# Nanobody substitutions against the Drosophila histone RNA hairpin-binding protein

The target is the histone RNA hairpin-binding protein of Drosophila melanogaster, which recognizes the stem-loop at the end of histone mRNAs. The sequence used here may cover just one domain. The site spans helical segments and their adjoining loops, including a stretch leading into the C-terminal tail.

Target sequence: SSSYTEADPAILSRRQKQIDYGKNTAAYERYVEMVPKDERTRDHPRTPNKYGKYSRRAFDGMVKIWRKSMHIYDPPTQARDTAKDSNSDSDSD

Starting nanobody: QVQLVESGGGLVRPGGSLRLSCAASGSISSFNALGWYRQAPGKQRELVARILGRGHIDYADSVKGRFTISRDNAKNAVYLQMNSLKPEDTAVYYCNATRVRGGLEDYWGQGTQVTVSS

Predicted structure:
């Protein structure tokens, strides 16, 4: 593999858990049904690339934004003000 | 930067109708979500109706069959037709537009009061 990509197993494992947590949601399920991969643009949420060379803080920030954007697609019974998620993610770790 | 301005609120008797309008200061065609939320005194703001993507529409269960959301991209406007109004619909209604563009952009209007009372 290339030194251009992240290869540390501990880092990749942590990143995968963060991604899985975001994907294991009703919002994500609805998003993939409503926005097929081939119709996605830069203006659509994209799963962070776990193999990218990022600092921990940079990757955590990308996940925060991505997970917040998924709430756009929450089912109506779970829908809430999208600003509400910003309160709870400063203590991850 | 997009500004949203709601209009069309007012006082109406139960069973009546109102049409809310939301005028945007710029193009609404790029937004991931356009919708209406409401907040009654002492309650949290809740979703009323939302257009996602190109045409998927969500409604709160309490308004299904009575409210209709629509959009007009040429006028940069979002509408909420509210029929068969009930006292429980009394709230401040807010227009919301949300898009992902390098980050999350979330725009809210200042709200318009809807009061349903006999």
């Amino acid at each position: 593999s290339s030194s251009y990509t992240e290869a540390d197993p501990a880092i990749l494992s942590r990143r995968q858990k963060q991604i899985d947590y975001g994907k294991n949601t009703a919002a994500y399920e609805r998003y993939v049904e409503m926005v097929p991969k081939d119709e996605r643009t830069r203006d659509h949420p994209r799963t962070p690339n776990k193999y990218g060379k990022y600092s921990r803080r940079a990757f955590d920030g990308m996940v925060k934004i991505w997970r917040k954007s998924m709430h756009i697609y929450d089912p109506p019974t779970q829908a809430r003000d999208t600003a509400k998620d910003s309160n709870s993610d400063s203590d991850s770790d | 930067q997009v500004q949203l301005v709601e209009s069309g609120g007012g006082l109406v008797r139960p069973g009546g109708s109102l049409r809310l309008s939301c005028a945007a200061s710029g193009s609404i065609s790029s937004f991931n979500a356009l919708g209406w939320y409401r907040q009654a005194p002492g309650k949290q703001r809740e979703l009323v109706a939302r257009i996602l993507g190109r045409g998927h529409i969500d409604y709160a269960d309490s308004v299904k069959g009575r409210f209709t959301i629509s959009r007009d991209n040429a006028k940069n406007a979002v509408y909420l037709q509210m029929n068969s109004l009930k006292p429980e619909d009394t709230a401040v209604y807010y227009c919301n537009a949300t898009r992902v563009r390098g980050g999350l952009e979330d725009y809210w209007g200042q709200g318009t009061q809807v009061t349903v009372s006999s």

All the structures and binding effects below are computed, and none is measured. Nanobody numbering runs straight along the chain and follows no antibody scheme. Each mutant is compared with the baseline, meaning the best design up to that point.

## The CDR2 edge and the CDR3 contacts

Changing binder Asp58 to Gly gives a mutant to drop, as it is predicted to bind far worse. Asp58, in CDR2, forms a salt bridge with target Arg30 and rests against target Pro76. Glycine has no side chain for either job and makes the backbone more flexible, which may be why no reliable binding pose emerges.

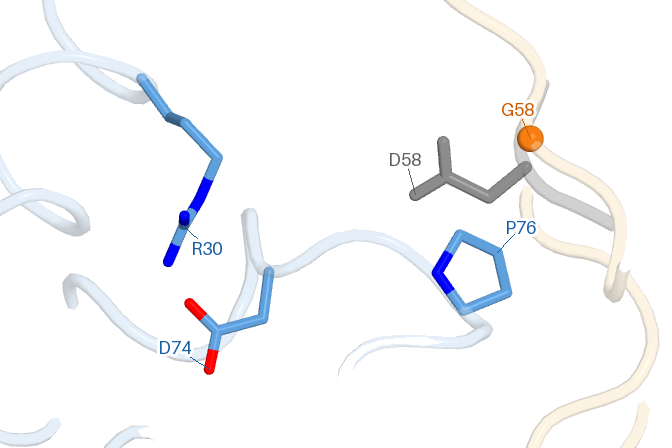
Asp58 to Gly near target Arg30, Asp74 and Pro76, with the old side chain gray, the new one orange and target residues blue, as in all close-ups. Each close-up shows one of several predicted models, with close polar atoms joined by dashes; the text follows the consensus of the predictions, so the two can differ.

With Thr98 to Val in CDR3, predicted affinity is similar to the baseline's, so Thr stays. The two side chains have nearly the same shape and both touch target Ile72, suggesting that the hydroxyl is dispensable. Salt bridges from binder Arg45 to target Asp81 and from binder Arg101 to target Asp43 disappear at no apparent net cost.

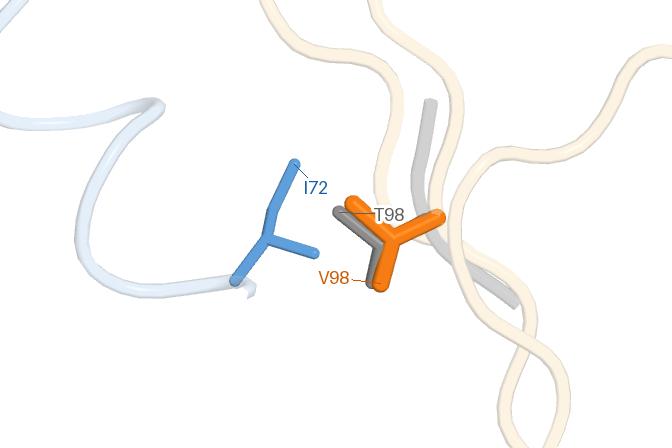
Thr98 to Val beside target Ile72.

For Thr98 to Trp, affinity probably sinks far below the baseline. The model cannot place this mutant with confidence. The likely problem is size, since an indole needs much more room than threonine takes up against target Ile72.

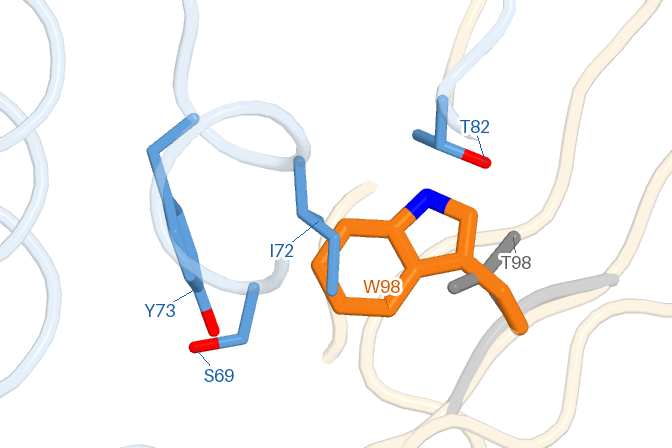
Thr98 to Trp overlaid on the baseline pose, with target Ser69, Ile72, Tyr73 and Thr82.

The Leu104 to Ala mutant should bind less avidly than the baseline. This CDR3 leucine lies across target Lys68, Ser69 and Ile72 on a helix, and alanine no longer reaches Ile72. Binder Ala33 picks up Ile72 and binder Val100 meets Ser69, but binder Asn32 loses its hydrogen bond to target Tyr73, and the Arg45 salt bridge goes too. The longer side chain seems to cover this helix better.

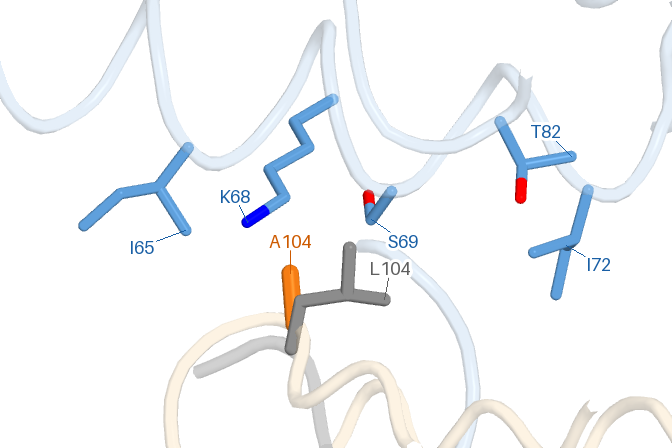
Leu104 to Ala with target Ile65, Lys68, Ser69, Ile72 and Thr82.

## The CDR2 face

Relative to the baseline, Arg50 to Phe is predicted to make a poorer binder. Arg50 sits close to the like charge of target Arg30, but it also hydrogen-bonds to the backbone of target Ile72 and Asp74. Phenylalanine cannot donate such bonds, and it ends up against target Pro75 in a different pose. The backbone bonds appear to be worth more than relief from the repulsion.

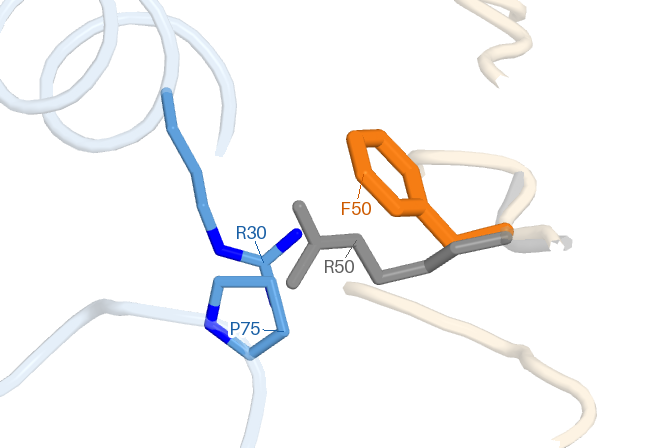
Arg50 to Phe, with the binders superimposed near target Arg30 and Pro75.

Leu52 to Ile is a keeper, predicted to bind better, and it becomes the baseline. Leucine touches target Met34 and Ile72, while isoleucine keeps Met34 and trades Ile72 for Tyr73. Branching closer to the backbone may suit this hydrophobic patch in the current pose.

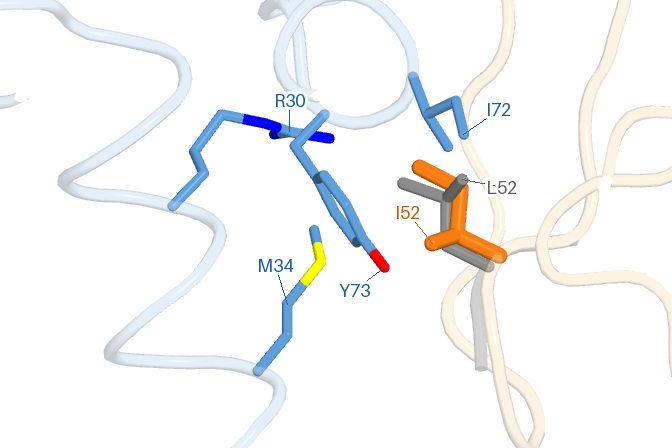
Leu52 to Ile among target Arg30, Met34, Ile72 and Tyr73.

For Tyr59 to Phe, computed affinity is similar, and the baseline keeps its tyrosine. Either ring only grazes target Pro76, so removing the hydroxyl has little to disturb.

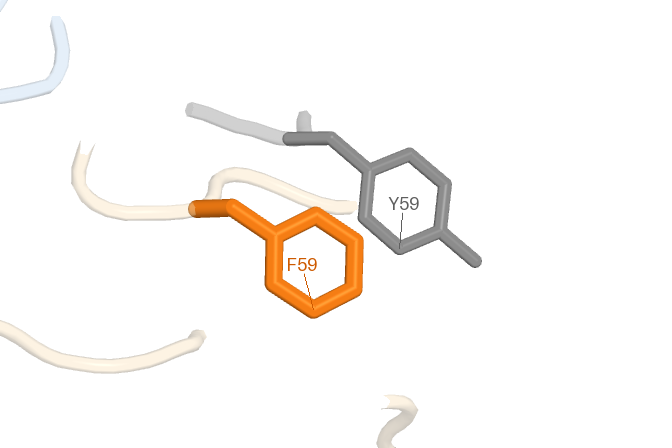
Tyr59 to Phe, with no target residue near enough to be drawn.

With Asp58 to Asn, affinity probably falls far below the baseline. Asparagine keeps the shape of aspartate but lacks the charge that pairs with target Arg30, and no dependable pose results. At this side-chain length and in this background, the charge seems to matter.

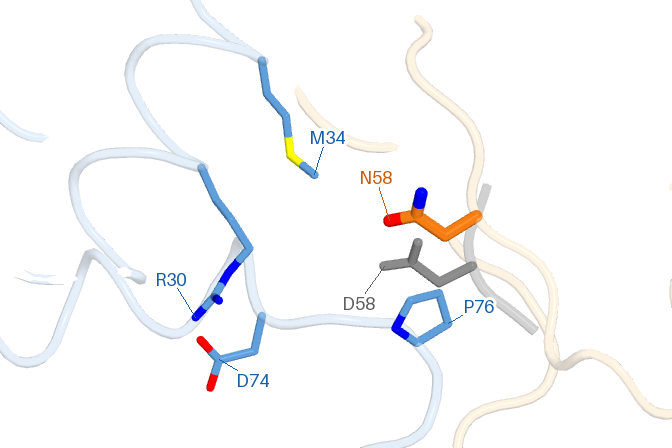
Asp58 to Asn near target Arg30, Met34, Asp74 and Pro76.

The His56 to Arg mutant should bind much less avidly than the baseline. The histidine ring in CDR2 leans on target Met34, whereas the arginine mutant has no convincing placement. A long, charged side chain may be a poor substitute for a compact ring against methionine.

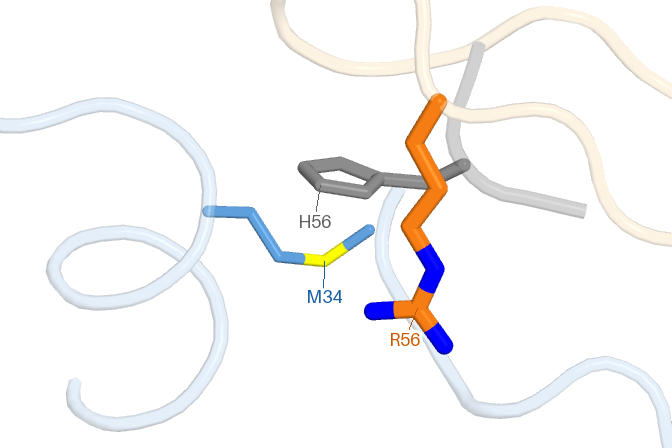
His56 to Arg beside target Met34.

Together, Arg50 to Met and Tyr59 to Phe are predicted to make a far poorer binder, and the docking becomes uncertain. Phe59 is neutral alone, so suspicion falls on Met50. Like phenylalanine at that position, it cannot replace arginine's hydrogen bonds to the backbone of target Ile72 and Asp74.

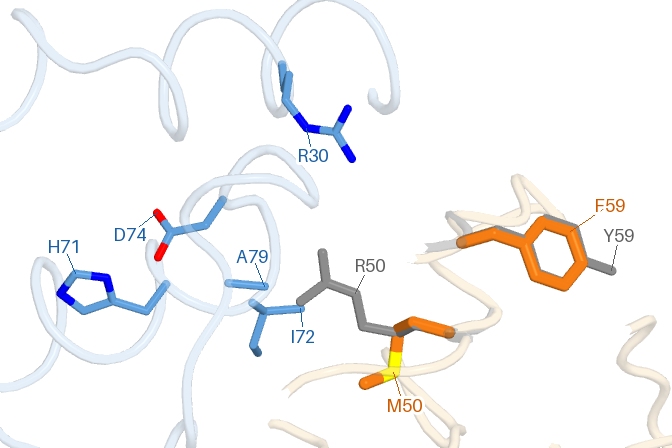
Arg50 to Met and Tyr59 to Phe overlaid on the baseline pose, with target Arg30, His71, Ile72, Asp74 and Ala79.

Ile52 to Gly is one to drop, with much weaker binding expected. It removes the side chain that contacts target Met34 and Tyr73, and the model finds no trustworthy pose. That patch probably needs hydrophobic bulk from the binder.

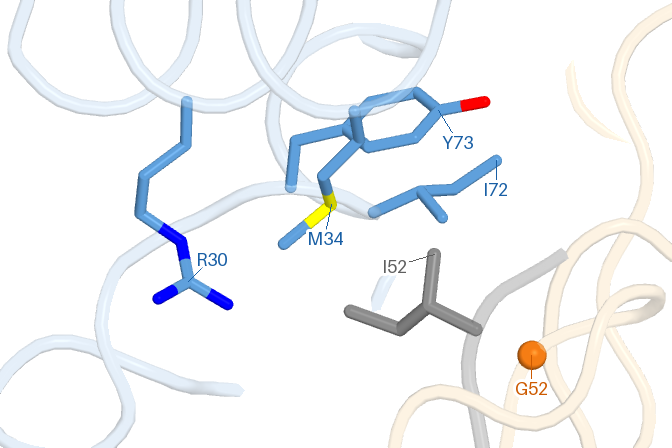
Ile52 to Gly overlaid on the baseline pose, with target Arg30, Met34, Ile72 and Tyr73.

## CDR1 and the neighboring loop contacts

With Asn32 to Pro plus Ile52 to Leu, predicted affinity is higher, and both substitutions carry forward. Asn32, in CDR1, hydrogen-bonds to the backbone of target Asp43 and touches target Ile72. Proline instead nestles against target Asp43 and His44, while Leu52 keeps the Met34 and Tyr73 contacts. The pose shifts: binder Ser30 gains hydrogen bonds to target Thr41 and Asp43, and binder Leu47 leaves target Pro76 and Ala79.

Because Leu52 is a reversion, this mutant differs from the starting nanobody only by Pro32, which accounts for its predicted advantage over that design. Proline may stiffen CDR1 in a shape that fits the target loop.

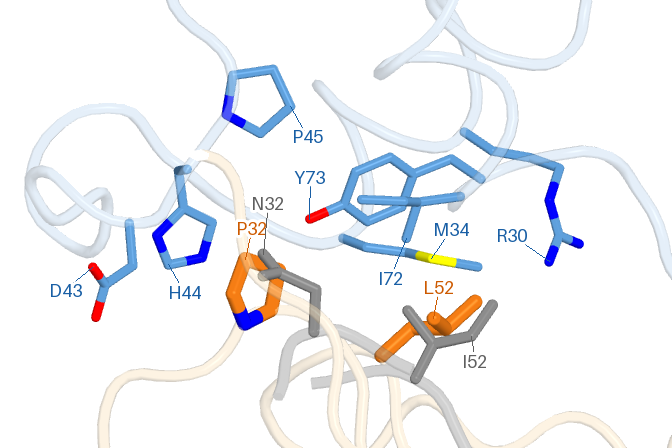
Asn32 to Pro and Ile52 to Leu, with target Arg30, Met34, Asp43, His44, Pro45, Ile72 and Tyr73.

For Pro32 to Asp combined with His56 to Lys, affinity probably drops far below the baseline. The binder docks differently. Position 32 leaves target Asp43 and His44 to touch Tyr21 and form a salt bridge with Arg67, and position 56 leaves target Met34 and just brushes Asn24. An acid near Asp43 and a lysine against Met34 are both plausible liabilities, but this mutant cannot separate them.

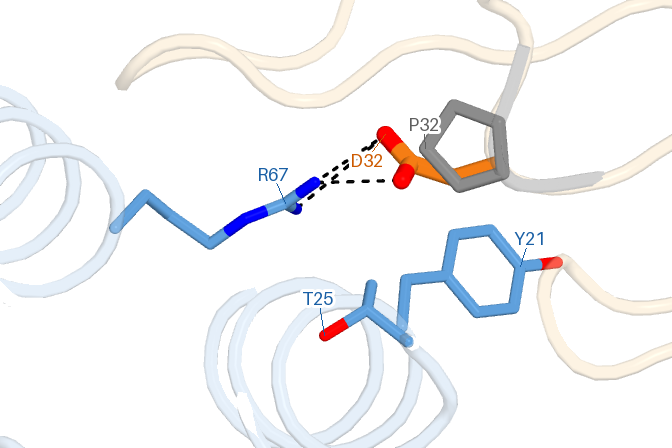
Pro32 to Asp, with the binders superimposed near target Tyr21, Thr25 and Arg67.

The Arg54 to Lys mutant should bind about as well as the baseline, which keeps Arg. This CDR2 arginine forms a salt bridge with target Glu39. Lysine still touches Glu39 without making the bridge, so a long, positive side chain nearby may be enough.

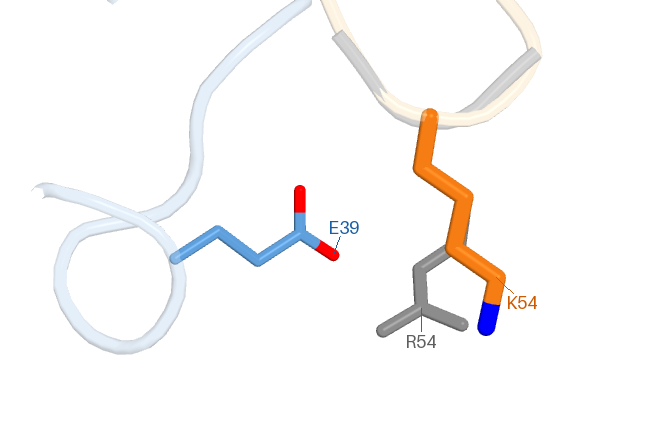
Arg54 to Lys beside target Glu39.

Relative to the baseline, Pro32 to Ile with Arg99 to Tyr is predicted to make a far poorer binder. Pro32 and the CDR3 residue Arg99 both contact target Asp43, and replacing them leaves no credible pose. The pair removes a backbone constraint and a positive charge at once, so either could be responsible.

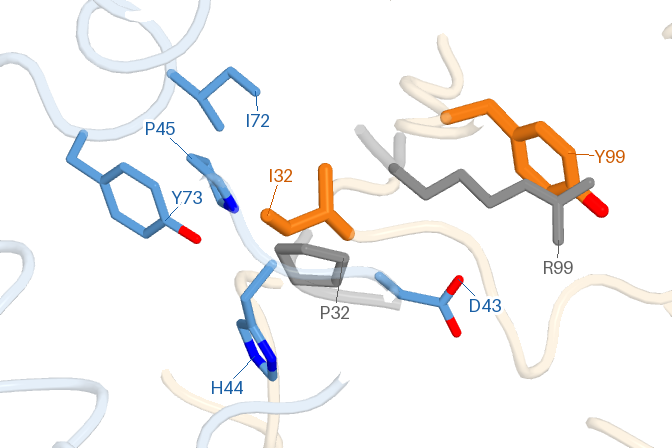
Pro32 to Ile and Arg99 to Tyr, with target Asp43, His44, Pro45, Ile72 and Tyr73.

Arg99 to Tyr alone is also one to drop, with far weaker predicted binding. Tyrosine still touches target Asp43, but binder Ser30 loses its hold on target Thr41, and binder Val100 loses target His44. Arginine's charge or flexibility may help seat the binder on this loop. Since Tyr99 is enough to cause a large loss, the preceding pair says little about Ile32.

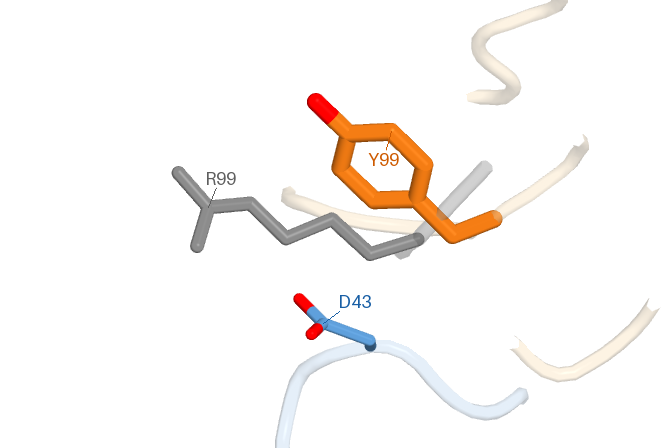
Arg99 to Tyr beside target Asp43.

## The flanks of CDR2 and the base of CDR3

With Asp58 to Gln, predicted affinity is higher, and this mutant becomes the baseline. The salt bridge to target Arg30 goes, but glutamine hydrogen-bonds to the backbone of target Asp74 and stays against Pro76. Binder Leu47 regains Pro76 as well.

So position 58 does not strictly need a negative charge. Glutamine is a methylene longer than asparagine, which may let its amide reach the backbone. The Gly and Asn mutants lack Pro32, however, so the background could also contribute to the difference.

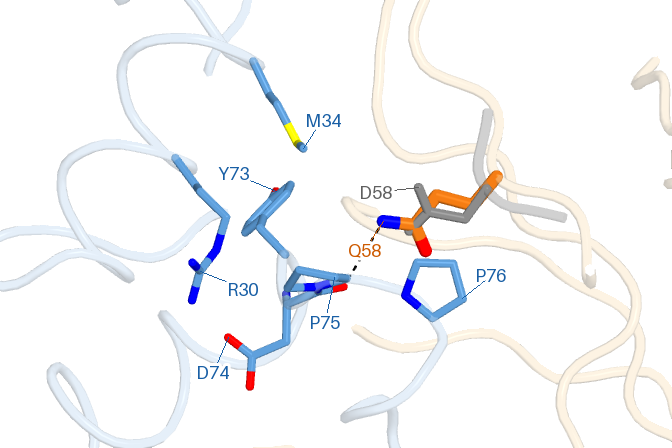
Asp58 to Gln with target Arg30, Met34, Tyr73, Asp74, Pro75 and Pro76.

For Arg54 to Thr, affinity probably sinks far below the baseline. Threonine touches target Val35 and Glu39 but cannot form the salt bridge. Binder Ser30 lets go of target Thr41, and Gln58 loses its backbone hydrogen bond. New contacts from Gln58 to target Met34 and from binder Arg101 to target Asp43 evidently do not compensate. Given that lysine is tolerated, the missing feature is probably positive charge, length or both.

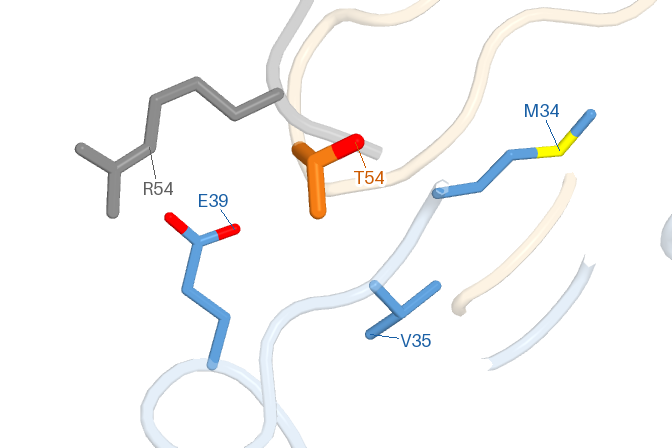
Arg54 to Thr near target Met34, Val35 and Glu39.

The Thr98 to Asp mutant should bind much less avidly than the baseline. Aspartate abandons target Ile72 for a salt bridge with target Lys84, which also draws contacts from binder Tyr37, Asn96 and Asp106. Meanwhile, binder Leu104 comes off target Lys68 and Ser69. A charge probably sits badly against Ile72, and the new bonds to the tail seem a poor exchange for packing on the helix.

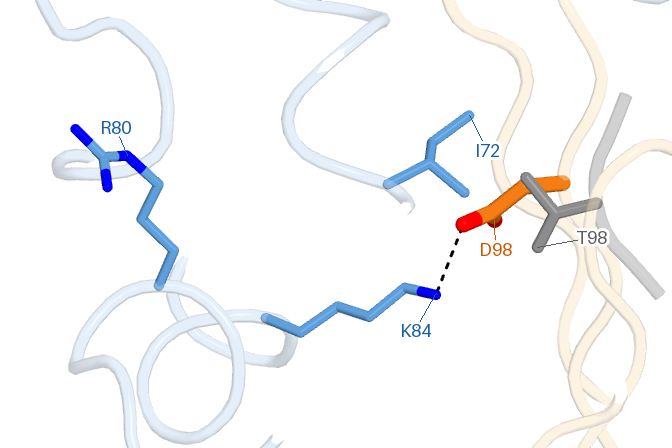
Thr98 to Asp with target Ile72, Arg80 and Lys84.

## The whole interface

The best design overall carries Asn32 to Pro and Asp58 to Gln, with position 52 back at its original leucine. It is predicted to bind far better than the starting nanobody, and its interface is modelled with confidence.

Final nanobody: QVQLVESGGGLVRPGGSLRLSCAASGSISSFPALGWYRQAPGKQRELVARILGRGHIQYADSVKGRFTISRDNAKNAVYLQMNSLKPEDTAVYYCNATRVRGGLEDYWGQGTQVTVSS

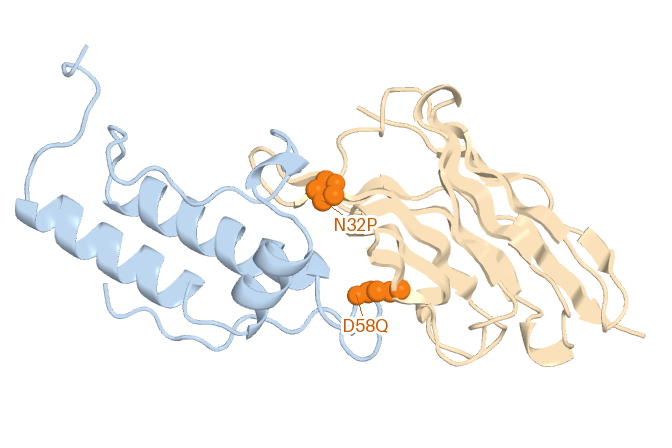
The final complex, with the target pale blue, the binder pale orange and the side chains that differ from the start as orange spheres.

On the hydrophobic part of the site, the predictions favor Leu or Ile at binder position 52 against target Met34 and Tyr73, with His56 also on Met34. Target Ile72 suits a small, uncharged Thr or Val at binder position 98, and the neighboring helix surface prefers Leu to Ala at 104.

Along the target backbone at Ile72 and Asp74, they favor hydrogen-bond donors with reach, namely binder Arg50 and Gln58. Around the target loop from Thr41 to Pro45, they favor binder Pro32 and Arg99, with Ser30, Val100 and Arg101 adding contacts. Target Glu39 calls for Arg or Lys at binder position 54, while position 59 accepts either Tyr or Phe.

The binder substitutions to avoid, going by these predictions, are Gly at 52, Gly or Asn at 58, Phe or Met at 50, Arg at 56, Thr at 54, Tyr at 99, and a bulky or acidic residue at 98. A new salt bridge is no reason to keep a substitution if it comes at the expense of the packing on Met34 or Ile72.